Redesigning a minibinder against a Thermococci nucleotidyl transferase domain protein

The starting design was a helical minibinder of 92 residues that lay against a largely helical face of its target, a polymerase nucleotidyl transferase domain-containing protein from Thermococci.

Target sequence: MNWQLALEKFLEKWKKKDFVEAALLTGSYAIGMETKYSDVDVYIILSDSVDWRERGNKVIDGVLIEYFANPPRQIRHYFEKDFKQNRRSAARIITIGKVLFDKTGIAKELKKEALEYMKKPFQKPDKVWIETANYFLWDGLDGVKDAKERNDPSFFYLYHLTLSRALEVYSKFLCIEVPPASKVYRLFTNEKFRKAYLFEPFPDEKFVALFLNAMQEEKVEALEELILYVFERMGRFSIDGWQLKTKTEV

Starting binder: SESELFAEMVRAFRNGDYDEAKEVLEEVRRELSENGNYRKVRSFLLTFLAEMGVSLDDQIEFMREFLSMDLENADGDELFELLKKYVEKHRS

Predicted structure:
Amino acid sequence: MNWQLALEKFLEKWKKKDFVEAALLTGSYAIGMETKYSDVDVYIILSDSVDWRERGNKVIDGVLIEYFANPPRQIRHYFEKDFKQNRRSAARIITIGKVLFDKTGIAKELKKEALEYMKKPFQKPDKVWIETANYFLWDGLDGVKDAKERNDPSFFYLYHLTLSRALEVYSKFLCIEVPPASKVYRLFTNEKFRKAYLFEPFPDEKFVALFLNAMQEEKVEALEELILYVFERMGRFSIDGWQLKTKTEV
Amino acid sequence: SESELFAEMVRAFRNGDYDEAKEVLEEVRRELSENGNYRKVRSFLLTFLAEMGVSLDDQIEFMREFLSMDLENADGDELFELLKKYVEKHRS
């Protein structure tokens, strides 16, 4: 199937519209990492004159196209919203996207803005956040241990939820972008994949080794080893003596 | 069962059925509390927030506010309003 021809047919319908200013090819096809299961991802940049956004799917000549259509103010909102969560998802999409057409120069403008977000440093979390985040991880690990002891079928769900939380907490502590869960294995194990998506290497090789081990082993001991390592790095958390003081209500 | 309560909570919030959500939360508090220990209630609600797609930062902040509440003496609506705040913040 000729995906380029299907894409051209799809774009023809959008390009004719006065409120469509640009379109980008995004996702795996934009970086040459597509598989037979990859859909063709399209990002449509609307005019700021519209008050709506759209997402959808289309099958053209047997090719599955997934698209998003947003005005620039919504795209800029996503840049900021992602950044506040130590993420760069929208900025990455715009940065790696290949311009299919650009009627107004808006795609070029948004790419410059996206690139700024790709380089923007994250704020260091405060001491209260760090202490609370450590307790949060301890609580999750304690729940995983409890589920294991009870032979609870939810053990694997709680295990991987806690593993994911450890990654996100530690990434925020390191003031780096949180590796997305859907890509983290490939980001940690495949340098070509990582570079193609413009991710920096994770700056702690021991964490990566412990994380991959916990992901593959699915054992409480492996998860605990990872979390204890995080505790050591984040300020030697101990449940003994942990306390939370709150202002009185009266 | 805990799994049935979890499914009911998710359904109630996704449907905007807040009367049902309050009733489910009250049952969660009653069934998962152990002699004034609200650890299981906390774990249940944090798992629920994760399932609803609430951000990690908001899950952590919810936990901090939860730990600050006097659940034995709290108005039944106080915990629900806290939970709703974070679910609705995520949706916007």

Every structure and binding effect described here was computed rather than observed in an experiment.

The binder made contact through helices 3 and 4. Its Leu46, Leu56, Gln59, Ile60 and Met63 gathered around the target's Phe136, while its Leu67 rested on the target's Tyr135 and Trp242. Salt bridges joined binder Arg39, Arg42 and Asp57 to target Asp142, Asp139 and Lys172, respectively. This design was the first lead, and each variant was made from the lead of the moment. All changes are to the binder; residues numbered above 100 belong to the target.

1. Here is what L46M/A50F/R64M/H90Y did to the binder: it lowered predicted affinity. Met46 kept the leucine's contacts, Phe50 reached Tyr157 as well as Leu161, and Met64 moved from Leu244 to Val128 and Thr132. Tyr90, like the histidine, made no steady contact. The added hydrophobic packing does not explain the decline, and the starting design remained the lead.

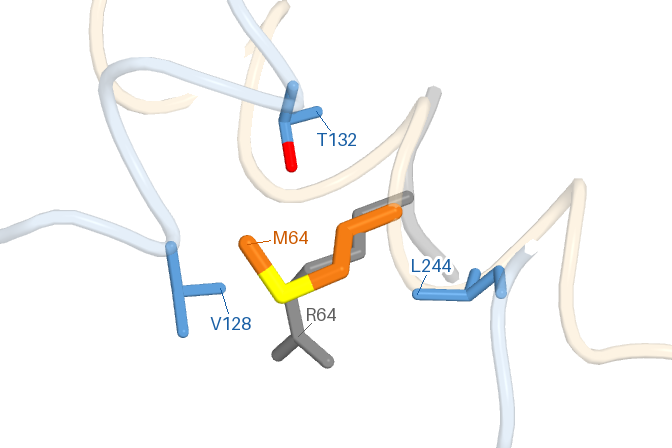
R64M beside target Val128, Thr132 and Leu244, with the old side chain gray, the new one orange and target residues blue. Throughout, dashed lines are the polar contacts of just the one model drawn; only those that persist from model to model count as bonds in the text.

2. In silico, the S43Q variant's affinity improved over the current lead. Ser43, on helix 3, had made no steady contact. The longer glutamine lay against Asp139 and hydrogen-bonded to its backbone and side chain, as well as to Asp142. A neutral amide can donate hydrogen bonds to clustered carboxylates, which probably accounts for the gain. The change was carried forward.

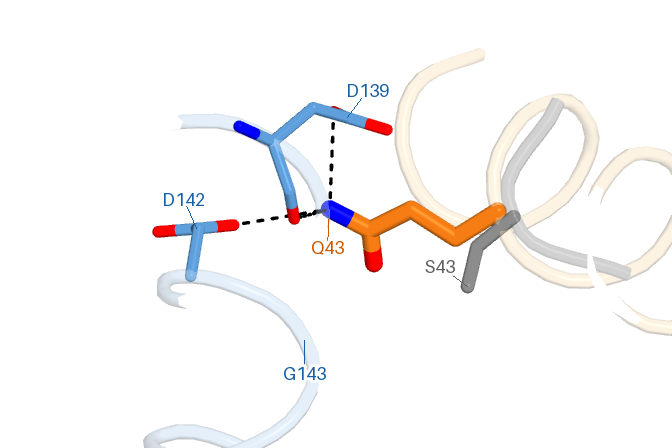
S43Q with target Asp139, Asp142 and Gly143.

3. With F6I/R39K/I60L, the binder was predicted to outperform the current lead. Lys39 preserved the arginine's salt bridge to Asp142, and Leu60 occupied the isoleucine's place among Trp129, Thr132, Ala133 and Phe136. Position 6 had no steady contact either way, while binder Glu51 gained packing against Tyr157. A subtly better fit is plausible, but no single change can be credited. All three were kept.

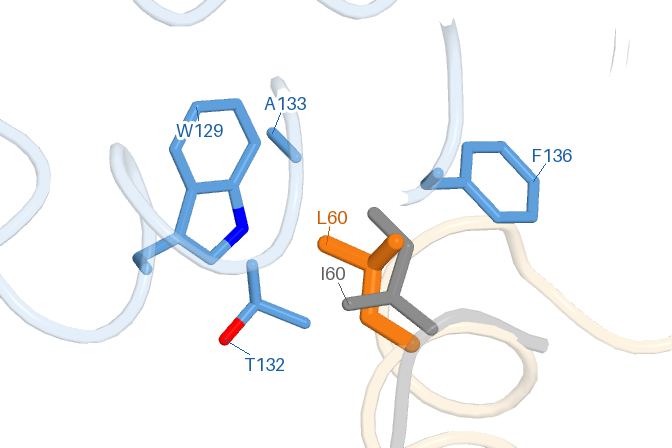
I60L among target Trp129, Thr132, Ala133 and Phe136.

4. The binder was altered by L46K/A50N/L56M/L60M, and its modelled grip loosened. Lys46 exchanged a backbone hydrogen bond with Arg165 for a salt bridge to Asp139, and Asn50 added a hydrogen bond to Tyr157. Both methionines kept the leucines' partners. Binder Gln43, however, lost its packing on Asp139 and its bond to Asp142. The new polar contacts may not have repaid those losses and the cost of placing a charge against Phe136.

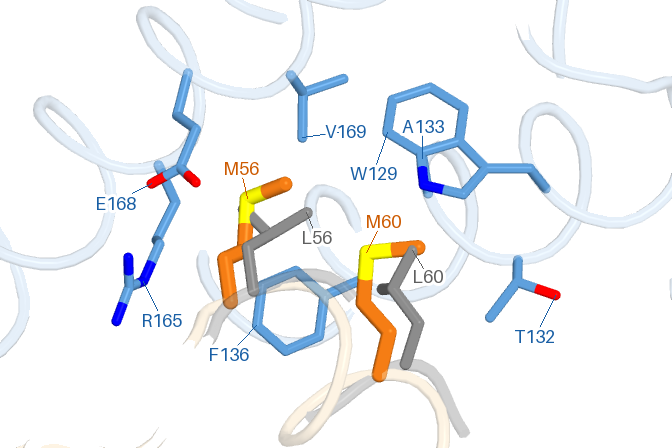
L56M/L60M with target Trp129, Thr132, Ala133, Phe136, Arg165, Glu168 and Val169.

5. The complex with the binder bearing R42E/L46W/E51I/Q59W was computed to be far looser than with the current lead. Glu42 put a negative charge beside Asp139, where arginine had formed a salt bridge, and binder Gln43 lost its hold on that aspartate. Both tryptophans lay against Phe136, but the hydrogen bonds from positions 46 and 59 to Arg165 disappeared. Ile51 only grazed Tyr157, to which the glutamate had been bonded. Repulsion and lost hydrogen bonds probably both contributed.

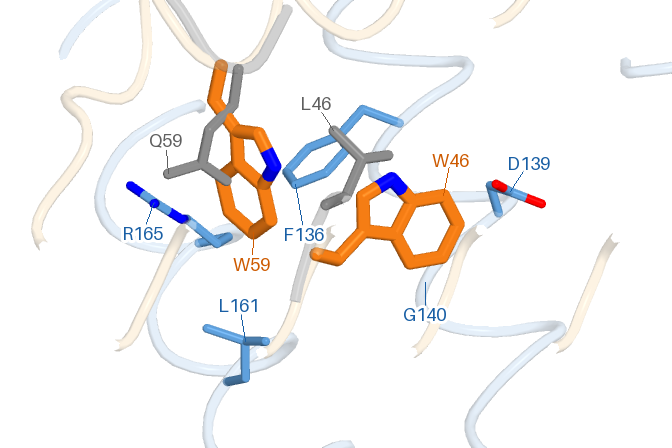
L46W/Q59W near target Phe136, Asp139, Gly140, Leu161 and Arg165.

6. E51M/L56I/L60W yielded a binder predicted to grip the target far less firmly than the current lead. It could not be placed reliably, so its contacts are unknown. Tryptophan may have been too large for the space Leu60 filled between Trp129 and Phe136. The variant also gave up the Glu51 side chain that bonded to Tyr157 and reshaped position 56, beside Phe136 and Val169.

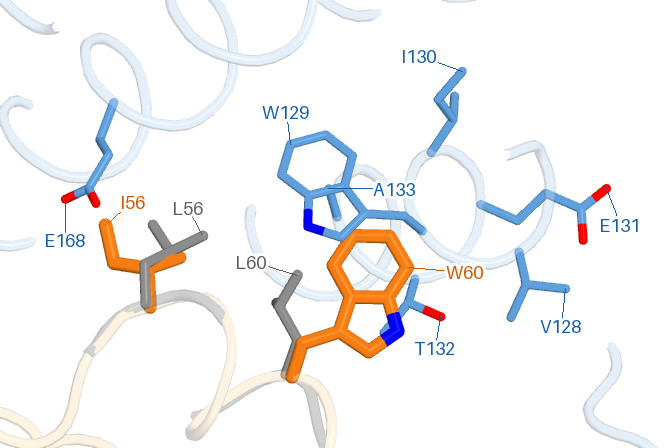
L60W/L56I overlaid on the earlier design's pose, with target Val128, Trp129, Ile130, Glu131, Thr132, Ala133 and Glu168.

7. L46N/A50S/E51R/D57I sharply lowered predicted affinity. Again, no dependable binding arrangement emerged. In the lead, Asp57 on helix 4 had a hydrogen bond to Trp129 and a salt bridge to Lys172, neither of which an isoleucine side chain can make. Polar replacements for Leu46 and Ala50 may also have suited Phe136 and Leu161 poorly, and the charge facing Tyr157 was reversed.

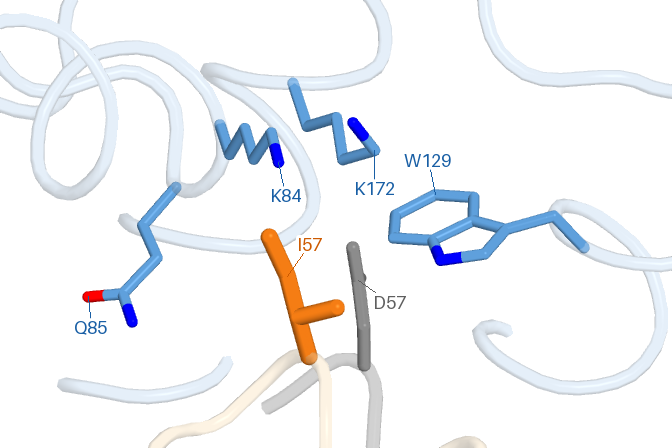
D57I with target Lys84, Gln85, Trp129 and Lys172.

8. In silico, the Q43E/L46V/L67A variant's affinity fell far below that of the current lead. Glutamate has nearly the shape of glutamine, but at position 43 it replaced hydrogen bonds to Asp139 and Asp142 with a like charge near Asp139. Val46 still touched Phe136 but lost the backbone bond to Arg165. Ala67 gave up Tyr135 and Trp242 and scarcely reached Leu244. Repulsion together with thinner packing is the likely explanation.

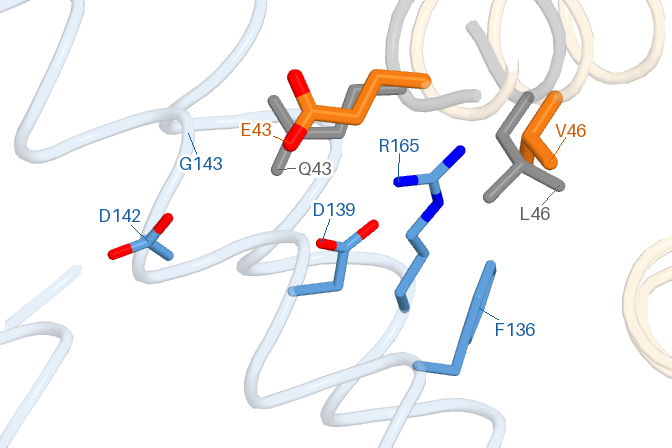
Q43E/L46V with target Phe136, Asp139, Asp142, Gly143 and Arg165.

9. With S92N, the binder was predicted to perform like the current lead. Neither serine nor asparagine engaged the target steadily from the binder's C-terminus, so this polar exchange presumably had little to influence. It was not kept.

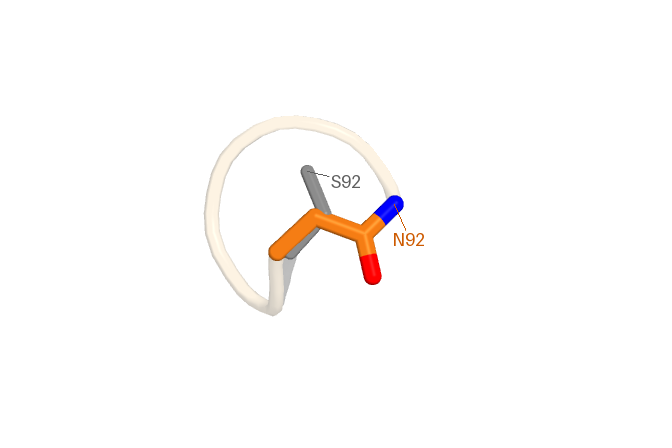
S92N, with no target residue close enough to draw.

10. The binder was altered by K40E/E51M/L56K/R64Y, and its modelled grip loosened greatly. Its position on the target was too uncertain to assign contacts. Lys56 would bring a charge to the leucine's site against Phe136 and Val169, close to the positive Arg165. Glu40 would face Asp146, formerly the lysine's salt-bridge partner. The side chains of Glu51 and Arg64, which had bonded to Tyr157 and Thr132, were also gone. Any of these could have mattered.

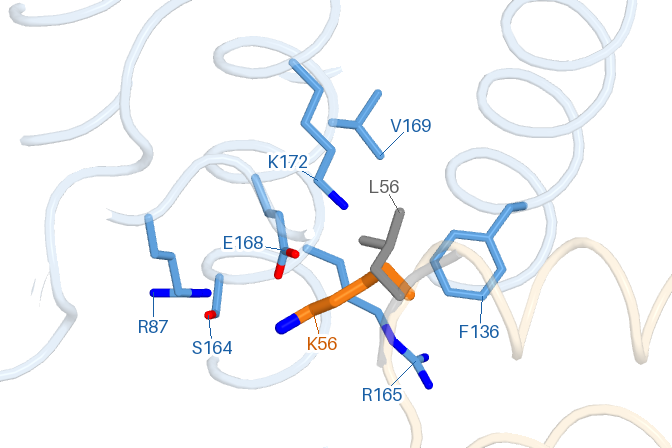
L56K overlaid on the earlier design's pose, with target Arg87, Phe136, Ser164, Arg165, Glu168, Val169 and Lys172.

11. The complex with the binder bearing L56M/D57Y/R64G was computed to be far looser than with the current lead. Met56 retained the leucine's partners. Tyr57 leaned on the target's Gln85 and Lys172, but without the aspartate's salt bridge or its bond to Trp129. Gly64 lost the hydrogen bond to Thr132, and glycine may also have destabilized helix 4. As in variant 7, the result suggests a role for Asp57 without isolating it.

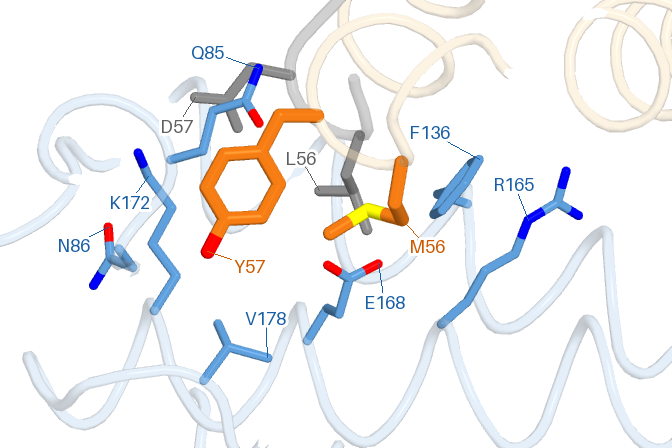
L56M/D57Y with target Gln85, Asn86, Phe136, Arg165, Glu168, Lys172 and Val178.

12. V10A yielded a binder expected to grip the target about as firmly as the current lead. This helix 1 position made no steady target contact before or after, and the smaller side chain was apparently tolerated. Val10 stayed.

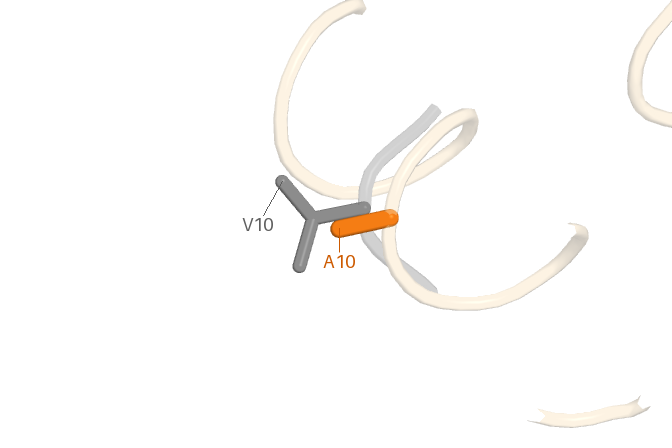
V10A, with no target residue near enough to show.

13. K40R left predicted affinity essentially unchanged. Lys40, on helix 3, had formed a salt bridge with Asp146 while sitting near the like-charged Arg150. Arginine lost the bridge and remained near Arg150, which suggests that the bridge was worth little in these mixed surroundings. The lead stood.

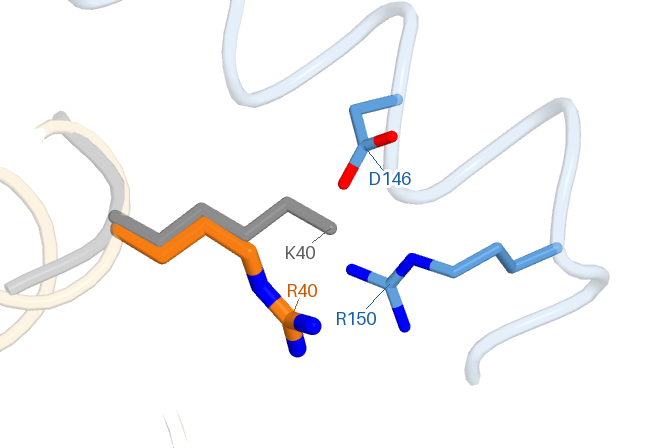
K40R beside target Asp146 and Arg150.

14. In silico, the N35G/T47A/L83M variant's affinity was on par with the current lead. Positions 35 and 83 had no steady target contact, and Ala47, like the threonine, only brushed Tyr157, Leu161 and Arg165. On helix 1, binder Ser3 gained a backbone hydrogen bond to Ser154 and Ile6 met Tyr157, while Leu56 traded Arg165 for Lys172. These shifts brought no net benefit, and the changes were not adopted.

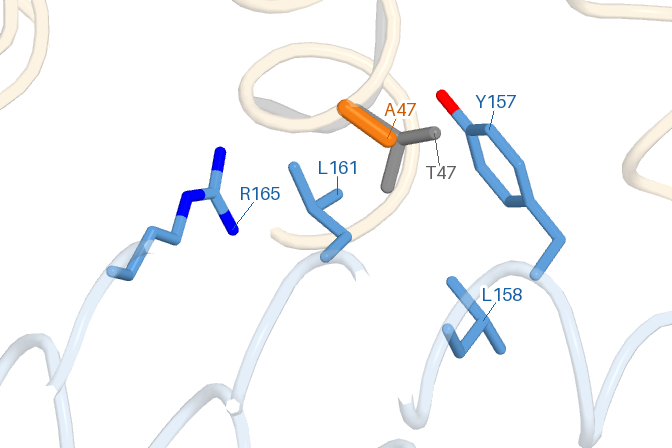
T47A with target Tyr157, Leu158, Leu161 and Arg165.

15. With E2M/S3M/K40R/T47A, the binder was predicted to outperform the current lead. Glu2 had sat near the like-charged Asp152, and Ser3 had lacked a steady partner. Now Met2 covered Leu158, Met3 lay on Ser154 and Tyr157, and Ile6 and Ala47 also packed against Tyr157. Arg40 rested on Arg150 and bridged to Asp152, while binder Glu34 paired with Arg150. Gln43 lost some contact with the aspartates, and Ala50 left Leu161. Since K40R and T47A had appeared in neutral variants, the methionines plausibly helped by relieving repulsion and burying hydrophobic surface, though the changes may have cooperated. All four were carried forward.

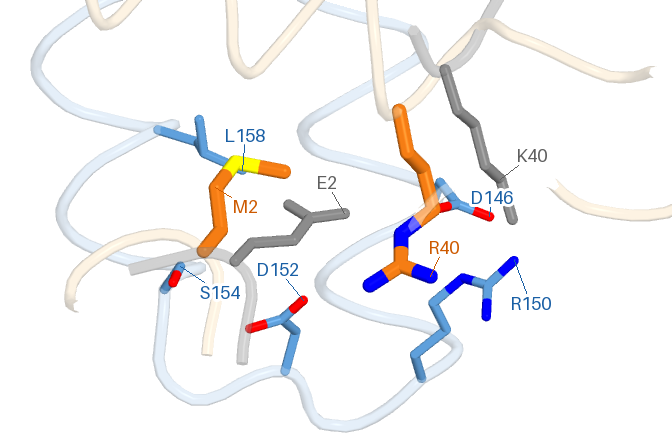
K40R/E2M with target Asp146, Arg150, Asp152, Ser154 and Leu158.

16. The binder was altered by E34D/K39F/R40Y/L56I, and its modelled grip loosened. The shorter Asp34 no longer paired with Arg150, and Tyr40 lost the arginine's contacts with Arg150 and Asp152. Phe39 lay over Asp142, Gly143 and Asp146 but could not replace the lysine's salt bridge. Ile56 kept the leucine's partners and added Arg165 and Lys172, while binder Met2 and Leu67 came away from Leu158 and Leu244. The missing charge pairs probably outweighed the added packing, and the lead stood.

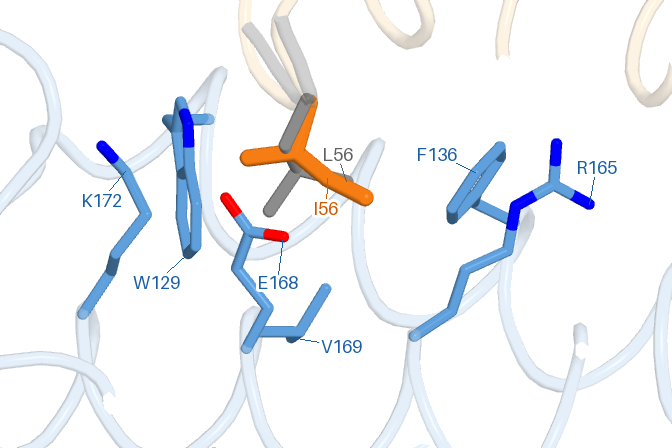
L56I with target Trp129, Phe136, Arg165, Glu168, Val169 and Lys172.

17. The complex with the binder bearing Y86L was computed to be about as tight as with the current lead. Neither residue at this helix 5 position touched the target steadily. Binder Gln43 lost its packing on Gly143 at no evident cost, and the change was not kept.

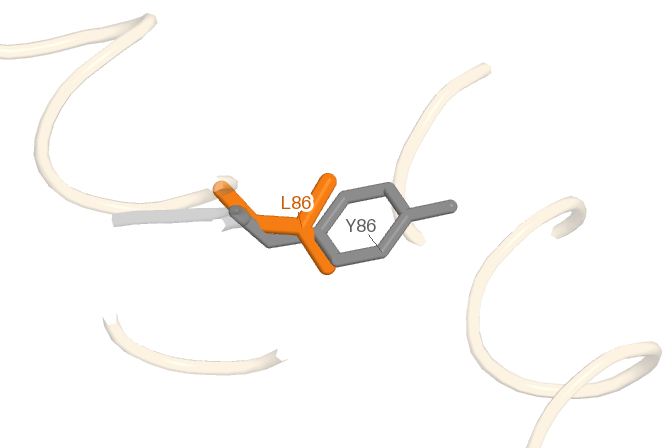
Y86L, with no target residue close enough to draw.

The best design overall was variant 15, which carried E2M/S3M/F6I/R39K/K40R/S43Q/T47A/I60L relative to the start. Its interface was modelled with confidence, and it was predicted to bind far better than the starting design.

Final binder: SMMELIAEMVRAFRNGDYDEAKEVLEEVRRELSENGNYKRVRQFLLAFLAEMGVSLDDQLEFMREFLSMDLENADGDELFELLKKYVEKHRS

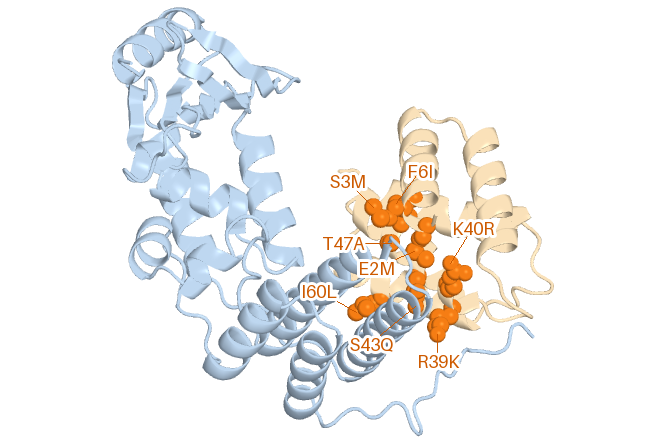
The whole final complex, with the target pale blue, the binder pale orange and side chains that differ from the start as orange spheres.

The predictions favor a hydrophobic center on this target: binder Leu46, Leu56, Leu60 and Met63 around Phe136, with Leu67 against Tyr135, Trp242 and Leu244. Variants that put charged, aromatic or smaller residues at 46, 56, 60 or 67 all fared worse, although always alongside other changes. They also favor a second hydrophobic patch, with binder Met2, Met3, Ile6 and Ala47 covering the region of Tyr157 and Leu158.

Around these patches, the predictions favor matched polar groups. The target's Asp139, Asp142 and Asp152 suit positive side chains at binder positions 42, 39 and 40, respectively, and glutamate at 42 or 43 is best avoided. Glutamine at 43 gave the only improvement traceable to one change, though in the final model its steady contact was with Gly143. Binder Asp57 is worth keeping for Trp129 and Lys172, as are Glu34 for Arg150, Glu51 for Tyr157, Gln59 for Arg165, Arg64 for Thr132 and Ser68 for Thr246. Trading such polar partners for bulk did not pay in these models, and lone changes away from the interface made no appreciable difference.